# Designing a minibinder for a Chloroflexota recombinase family protein

The target is a recombinase family protein from a Chloroflexota bacterium.

Target sequence: MQHAAIYVKEAAGYPEGENTQEHQTRECESYCNVHGLRITARYYDSAGCRQEFQQMMEDATKDAPPFDTIVVWKLRNFSWSLEETILCRDRLRANGVTLISTKESSAPR

Starting binder sequence: QNAYAILRGFFMLVGSDASESDMLAILDIMIDFIEDEDPALAREIREIRETATSAEEARRMVRRLANRYRAEIEERRRRQ

Modelled complex:
């Protein structure tokens, strides 16, 4: 049984409304349900905060992480920095944790 | 400016010894990052992802795209 964490980041001043915390949560939960992932952790950051992101990365990189998958709606919710996203993805993978976006074009075959 | 972040992403890929699977994952990250702001560029990256037959070929294709993108950014700056 694969275990998942959900990471959700509230967007500041999002005029079109699709990047809300509620929408991200719903998309991530649907993804986990469809793919048989058990949600074992949830990390939510308000706009301008990174405390839960840092805690998630710390949990994910210890010897026995409580999840093997991190699910976000869009990778921009994980980080606004392309460089940080790539580096974090590599660090997570080295510890057996997969970063997944529900909007990713490389959906499973 | 987002253009510089995109260029850094391209050159991280070009300079790496990433495996084919790592290359595909990084290309997917780049597509997701770029899609909303430059759909045409994201489409070109997606074509590389779908047509490259090896990590080496993907790296060559990314290098060509990165060099062209850099040139386009510099041309826009000269016009401003």
């Amino acid at each position: 049984m694969q275990h998942a964490a959900i990471y959700v980041k509230e967007a500041a001043g999002y005029p079109e409304g699709e990047n809300t915390q509620e929408h991200q949560t719903r998309e991530c939960e649907s993804y986990c349900n469809v793919h048989g992932l058990r949600i074992t952790a949830r990390y939510y950051d308000s706009a301008g905060c990174r405390q839960e992101f840092q805690q998630m990365m710390e949990d994910a990189t210890k010897d026995a992480p409580p999840f093997d998958t991190i699910v976000v709606w869009k990778l921009r919710n994980f980080s606004w920095s392309l460089e940080e996203t790539i580096l974090c993805r590599d660090r997570l993978r080295a510890n057996g944790v997969t970063l997944i976006s529900t909007k990713e074009s490389s959906a499973p075959r | 400016q987002n253009a510089y972040a995109i260029l850094r992403g391209f050159f991280m890929l070009v300079g790496s010894d990433a495996s084919e699977s790592d290359m595909l994952a990084i290309l997917d990250i780049m597509i997701d990052f770029i899609e909303d702001e430059d759909p045409a560029l994201a489409r070109e990256i997606r074509e590389i992802r779908e047509t490259a037959t090896s990590a080496e070929e993907a790296r060559r294709m990314v290098r060509r795209l990165a060099n062209r993108y850099r040139a386009e950014i510099e041309e826009r700056r000269r016009r401003q």

All structures and outcomes here come from a structure prediction model rather than from measurement, and real binding may differ.

## 1. Ala18 and Asp22

With Ala18 to Leu and Asp22 to Ala, this binder is predicted to grip the target far less well than the starting design. The binder's Asp22, on helix 2, forms salt bridges with the target's Arg89 and Arg93, while Ala18 lies in a loop without lasting contact. The candidate has no reliable pose. Losing the carboxylate is the likelier cause, although the replacements are not separated. The starting design remains the current lead.

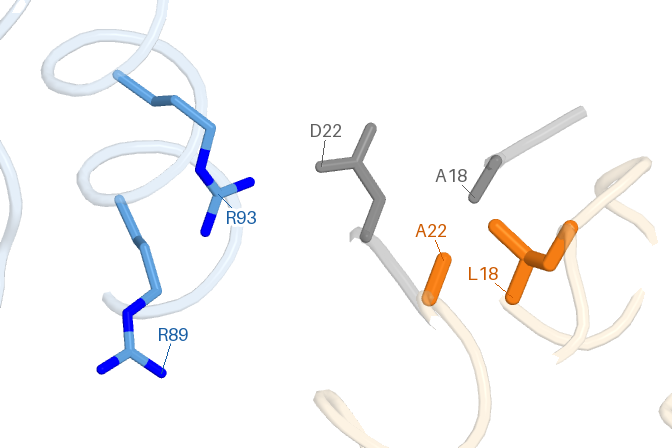
Asp22 to Ala and Ala18 to Leu with target Arg89 and Arg93, showing old side chains in gray, new ones in orange and target residues in blue. The close-ups each come from a single predicted structure, whose polar contacts are dashed; the discussion ignores those that don't recur across predictions.

## 2. Ile29 and Asp32

With Ile29 to Leu and Asp32 to Glu, predicted binding weakens. On the binder's helix 2, Ile29 rests against target Leu75, Thr85 and Arg89, and Asp32 also meets Leu75. Both replacements preserve chemical character but alter shape or reach. The resulting pose is too uncertain to show which matters, and neither is kept.

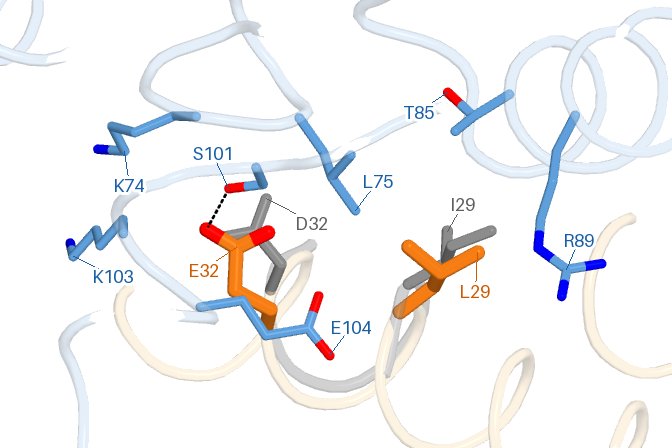
Ile29 to Leu and Asp32 to Glu near target Leu75, Thr85, Arg89 and Ser101.

## 3. Ala25

Given Ala25 to Ser, the model expects diminished binding. This helix 2 alanine only grazes target Arg89, and the serine candidate cannot be placed with confidence. So light a contact explains little, but serine favors helices less than alanine and may unsettle this one. Alanine stays.

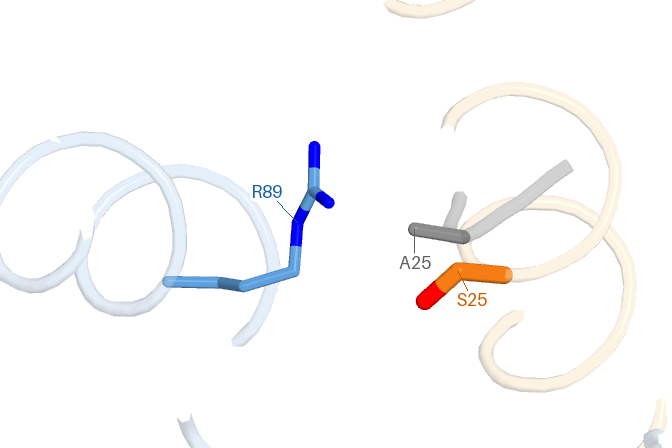
Ala25 to Ser beside target Arg89.

## 4. Asp32

With Asp32 to Glu alone, the binder is predicted to hold the target far better. Aspartate merely leans on target Leu75. Glutamate keeps that contact and adds hydrogen bonds to the Leu75 backbone and to Ser101, presumably because its extra methylene brings the carboxylate within reach. This also points to Leu29 as the liability in candidate 2. The Glu32 design becomes the current lead.

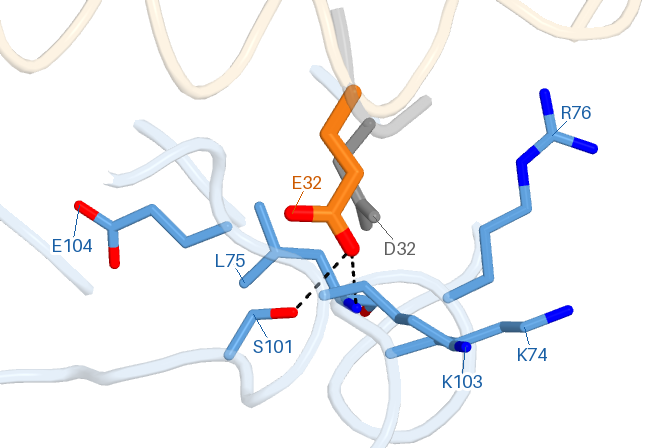
Asp32 to Glu among target Lys74, Leu75, Ser101 and Glu104.

## 5. Gly9 and Glu50

With Gly9 to Val and Glu50 to Asn, predicted binding improves. On the binder's helix 1, Gly9 hardly reaches target Leu82, whereas valine settles against both Leu82 and Ile86. The binder's Ile29 also gains Ile86, while its Met12 loses Glu83, Ile86 and Leu87.

Position 50, on helix 3, makes no lasting contact in either form. Better coverage of a hydrophobic patch by valine is therefore the plausible explanation, though it is not isolated. Both replacements pass into the current lead.

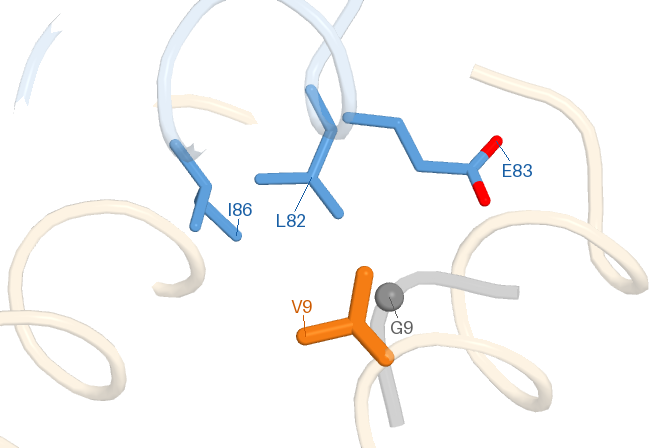
Gly9 to Val with target Leu82, Glu83 and Ile86.

## 6. Ala5

Given Ala5 to Thr, the model expects essentially unaltered binding. On helix 1, alanine brushes target Leu82 and Glu83, and threonine makes firmer contact with Glu83. Touching this charged residue without a new hydrogen bond apparently adds little, and the current lead stands.

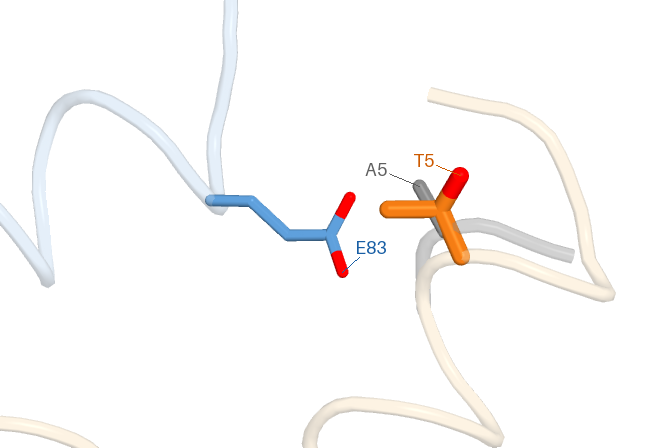
Ala5 to Thr beside target Glu83.

## 7. Gln1 and Ala5

With Gln1 to Trp and Ala5 to Tyr, the predicted grip is much poorer. The binder's N-terminal Gln1 hydrogen-bonds to the backbone of target Trp80 and Leu82 and lies against Ser81 and Leu82. Tryptophan gives this up for a faint contact with Arg76, and Tyr5 only skims Glu83. The salt bridge from binder Glu37 to target Arg76 also disappears. Either bulky ring could be displacing the binder, and both are discarded.

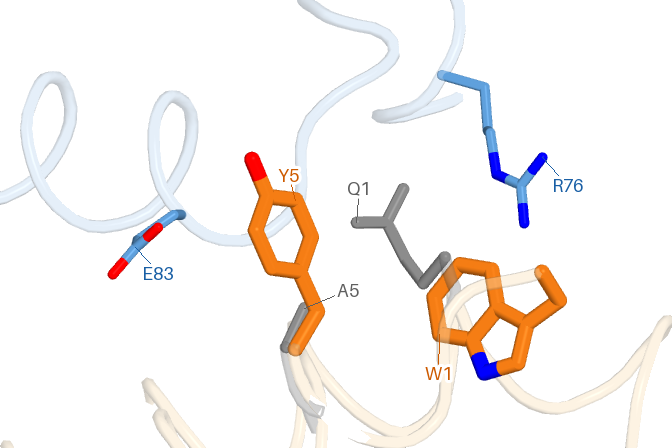
Gln1 to Trp and Ala5 to Tyr near target Arg76 and Glu83, with the old binder laid onto the new pose.

## 8. Arg8 and Ala25

With Arg8 to Glu and Ala25 to Leu, predicted binding weakens sharply, and no dependable pose emerges. Arg8, on helix 1, forms a salt bridge with target Glu83, so glutamate would turn attraction into repulsion. Leucine adds bulk where Ala25 just reaches target Arg89. Either could account for the loss, and neither is carried forward.

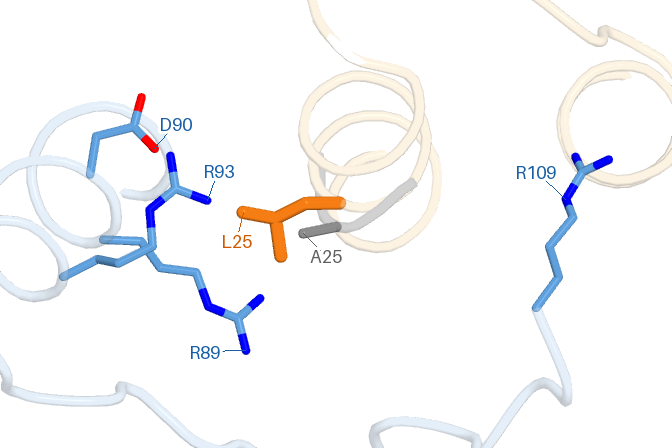
Ala25 to Leu with target Arg89, Asp90, Arg93 and Arg109.

## 9. Glu37 and Ser54

Given Glu37 to Asp and Ser54 to Thr, the model expects little change in binding. Glu37, on helix 2, forms a salt bridge with target Arg76 that the shorter aspartate fails to keep. Loop position 54 has no steady contact before or after. The binder's Asp28 also leaves the like-charged target Glu104, which might offset the loss. The current lead is retained.

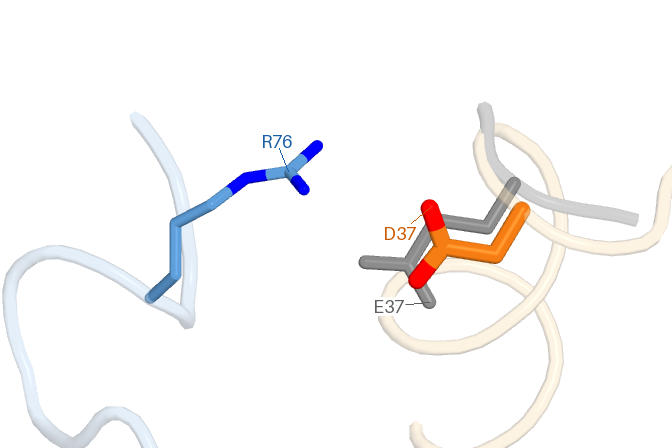
Glu37 to Asp beside target Arg76.

## 10. Glu37

With Glu37 to Gln, the binder is predicted to grip about as well as the current lead. Glutamine has glutamate's length without its charge and makes only glancing contact with target Arg76, while binder Gln1 slips off target Ser81. Since both shortening and neutralizing residue 37 are tolerated, its salt bridge seems to contribute little. Glu37 stays.

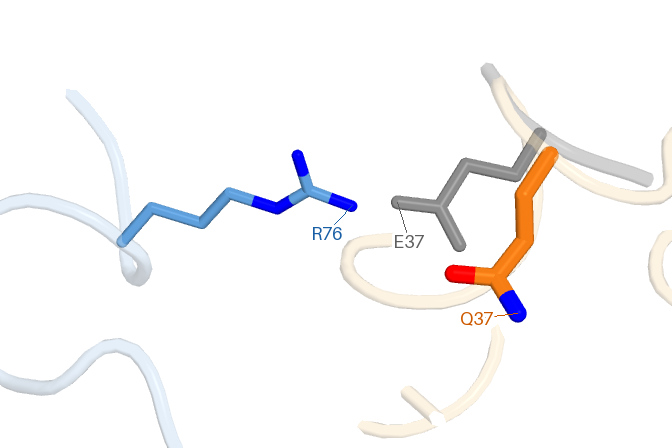
Glu37 to Gln beside target Arg76.

## 11. Asp28

With Asp28 to Glu, predicted binding holds steady. On helix 2, Asp28 forms a salt bridge with target Arg109 but also lies against the like-charged Glu104. Glutamate leaves both and just brushes Ser105, and binder Arg49 is no longer close to the like-charged Arg109. The lost attraction and relieved repulsions may cancel. The replacement is not adopted.

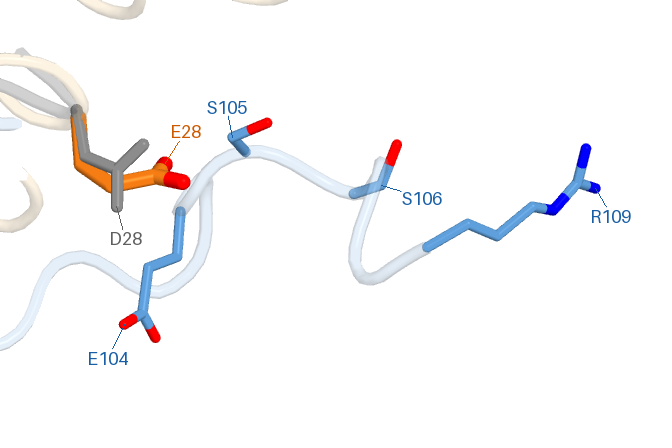
Asp28 to Glu with target Glu104, Ser105 and Arg109.

## 12. Ala25 and Arg49

Given Ala25 to Pro and Arg49 to Met, the model expects greatly diminished binding. Proline presses more closely on target Arg89 than alanine does, but binder Asp22 loses its salt bridge to that arginine. On helix 3, methionine gives up Arg49's contact with target Arg109. Proline lacks the amide hydrogen needed within a helix, making distortion of helix 2 the likelier cause. Neither replacement is kept.

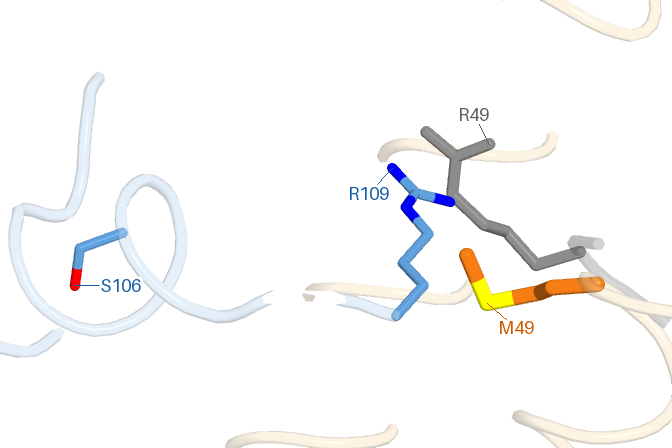
Arg49 to Met near target Ser106 and Arg109.

## 13. Glu32

With Glu32 to Asp, the predicted hold on the target is weaker. The shorter side chain still touches target Leu75 but loses the hydrogen bonds to its backbone and to Ser101. This reversal of candidate 4 suggests that those bonds outweigh glutamate's proximity to the like-charged target Glu104. Glu32 remains.

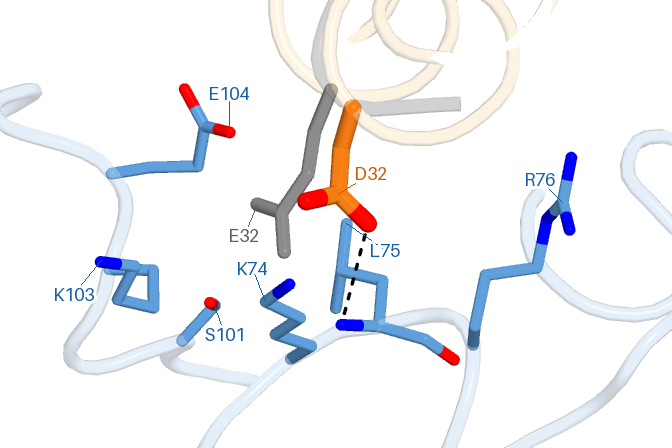
Glu32 to Asp among target Lys74, Leu75, Ser101 and Glu104.

## 14. Ile6 and Ile29

With Ile6 to Val and Ile29 to Leu, predicted binding falls steeply. Position 6, on helix 1, grazes target Leu82 in either form. Leu29 keeps target Leu75 and Arg89 but misses Ile86, and binder Gln1 loses its hydrogen bonds to the target backbone. As in candidate 2, leucine is suspect: moving the branch point outward may spoil the fit. The current lead is unchanged.

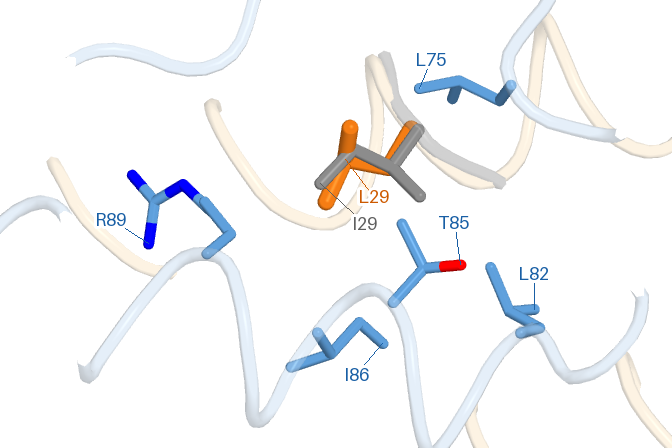
Ile29 to Leu with target Leu75, Ile86 and Arg89.

## 15. Val9 and Ile29

Given Val9 to Glu and Ile29 to Tyr, the model expects much poorer binding. Glu9 keeps target Leu82 but loses Ile86 and brings a negative charge near Glu83. Tyr29 adds target Leu82 and Thr85 to isoleucine's partners. Elsewhere, binder Leu13 gains Leu82 and Ile86 and binder Asp36 pairs with Lys74, while Gln1 loses much of its hold.

The new contacts do not rescue the candidate, which is dropped. A charge on the hydrophobic patch, an oversized ring, or both may be responsible.

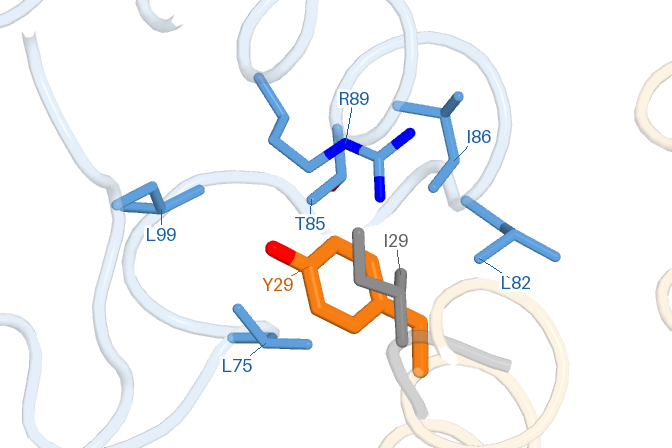
Ile29 to Tyr with target Leu75, Leu82, Thr85, Ile86 and Arg89.

## 16. Ile26

With Ile26 to Pro, the binder is predicted to grip far less well. Ile26 sits against target Ile86, which proline scarcely reaches. Farther along helix 2, binder Glu32 loses its hydrogen bond to target Ser101 and now lies against Glu104. Proline probably both removes hydrophobic contact and distorts the helix. Isoleucine stays.

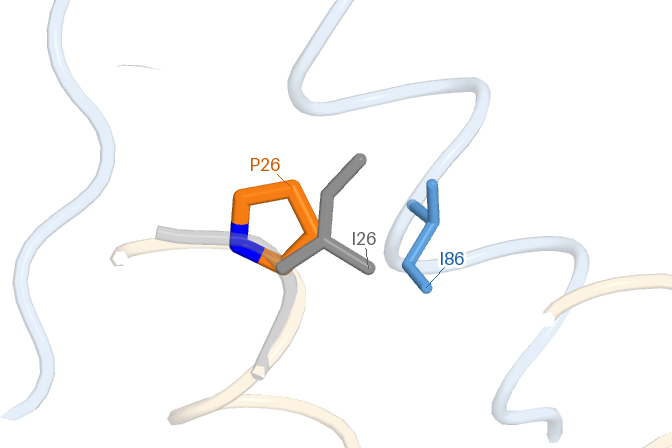
Ile26 to Pro beside target Ile86.

## 17. Ile6 and Met23

With Ile6 to Val and Met23 to Gln, predicted binding is about the same. Residue 6 still only skims target Leu82, and residue 23, on helix 2, has no lasting contact either way. That valine is tolerated here strengthens the case against Leu29 in candidate 14. Neither replacement is adopted.

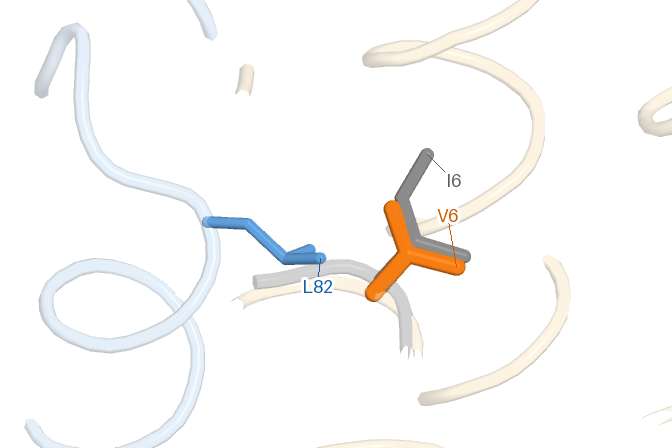
Ile6 to Val beside target Leu82.

## 18. Arg49

Given Arg49 to Gln, the model expects binding to stay much as it is. Arginine lies against target Arg109 despite their like charges. Glutamine removes the repulsion but also most of the contact, and binder Arg46 gains a hydrogen bond to target Ser105. The tolerance at position 49 supports proline as the main problem in candidate 12. The current lead stands.

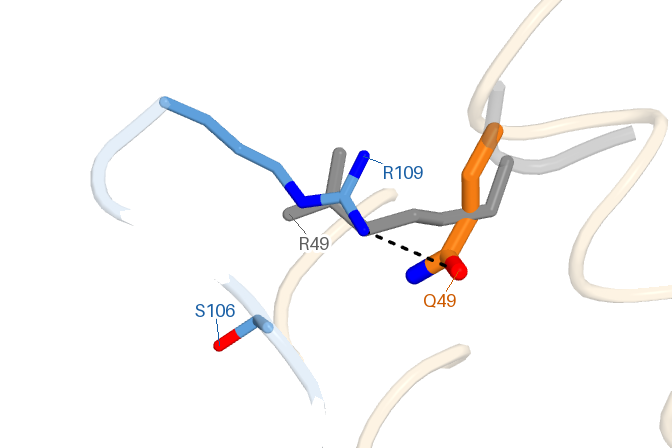
Arg49 to Gln near target Ser106 and Arg109.

## The final design

The best design is candidate 5, which carries Gly9 to Val, Asp32 to Glu and Glu50 to Asn. It has a confidently modelled interface and is predicted to bind far better than the starting design.

Final binder sequence: QNAYAILRVFFMLVGSDASESDMLAILDIMIEFIEDEDPALAREIREIRNTATSAEEARRMVRRLANRYRAEIEERRRRQ

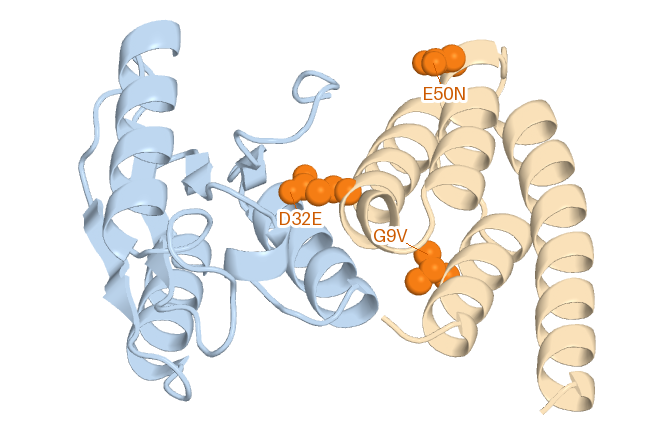
The final complex, with the target in pale blue, the binder in pale orange and side chains that differ from the start as orange spheres.

## What the target wants from a binder

The predictions favor an intact helix 2, supported by helix 1, covering the target's Leu75, Leu82 and Ile86. The clearest preference is for glutamate at binder position 32, long enough to hydrogen-bond to the target's Leu75 backbone and Ser101. Isoleucine is favored at 26 and 29, and a compact hydrophobic residue such as valine appears to suit 9. Binder Met30 on target Leu82, and Phe33 against the stretch from Leu75 to Thr85, also carry the modelled interface but are never varied.

Around this core, the predictions favor keeping binder Gln1 by the backbone of target Trp80 and Leu82, Arg8 opposite Glu83, and Asp22 opposite Arg89 and Arg93, although each is changed only alongside another residue. Alanine fares best at 25. Binder positions 5, 6, 23, 28, 37, 49 and 54 accept the modest replacements tried without predicted gain.

The clearest things to avoid are proline within helix 2, serine at 25 and aspartate at 32. Paired replacements also argue against leucine at 29 and, less certainly, against aromatic rings at 1, 5 or 29 and negative charge at 8 or 9, near the target's Glu83.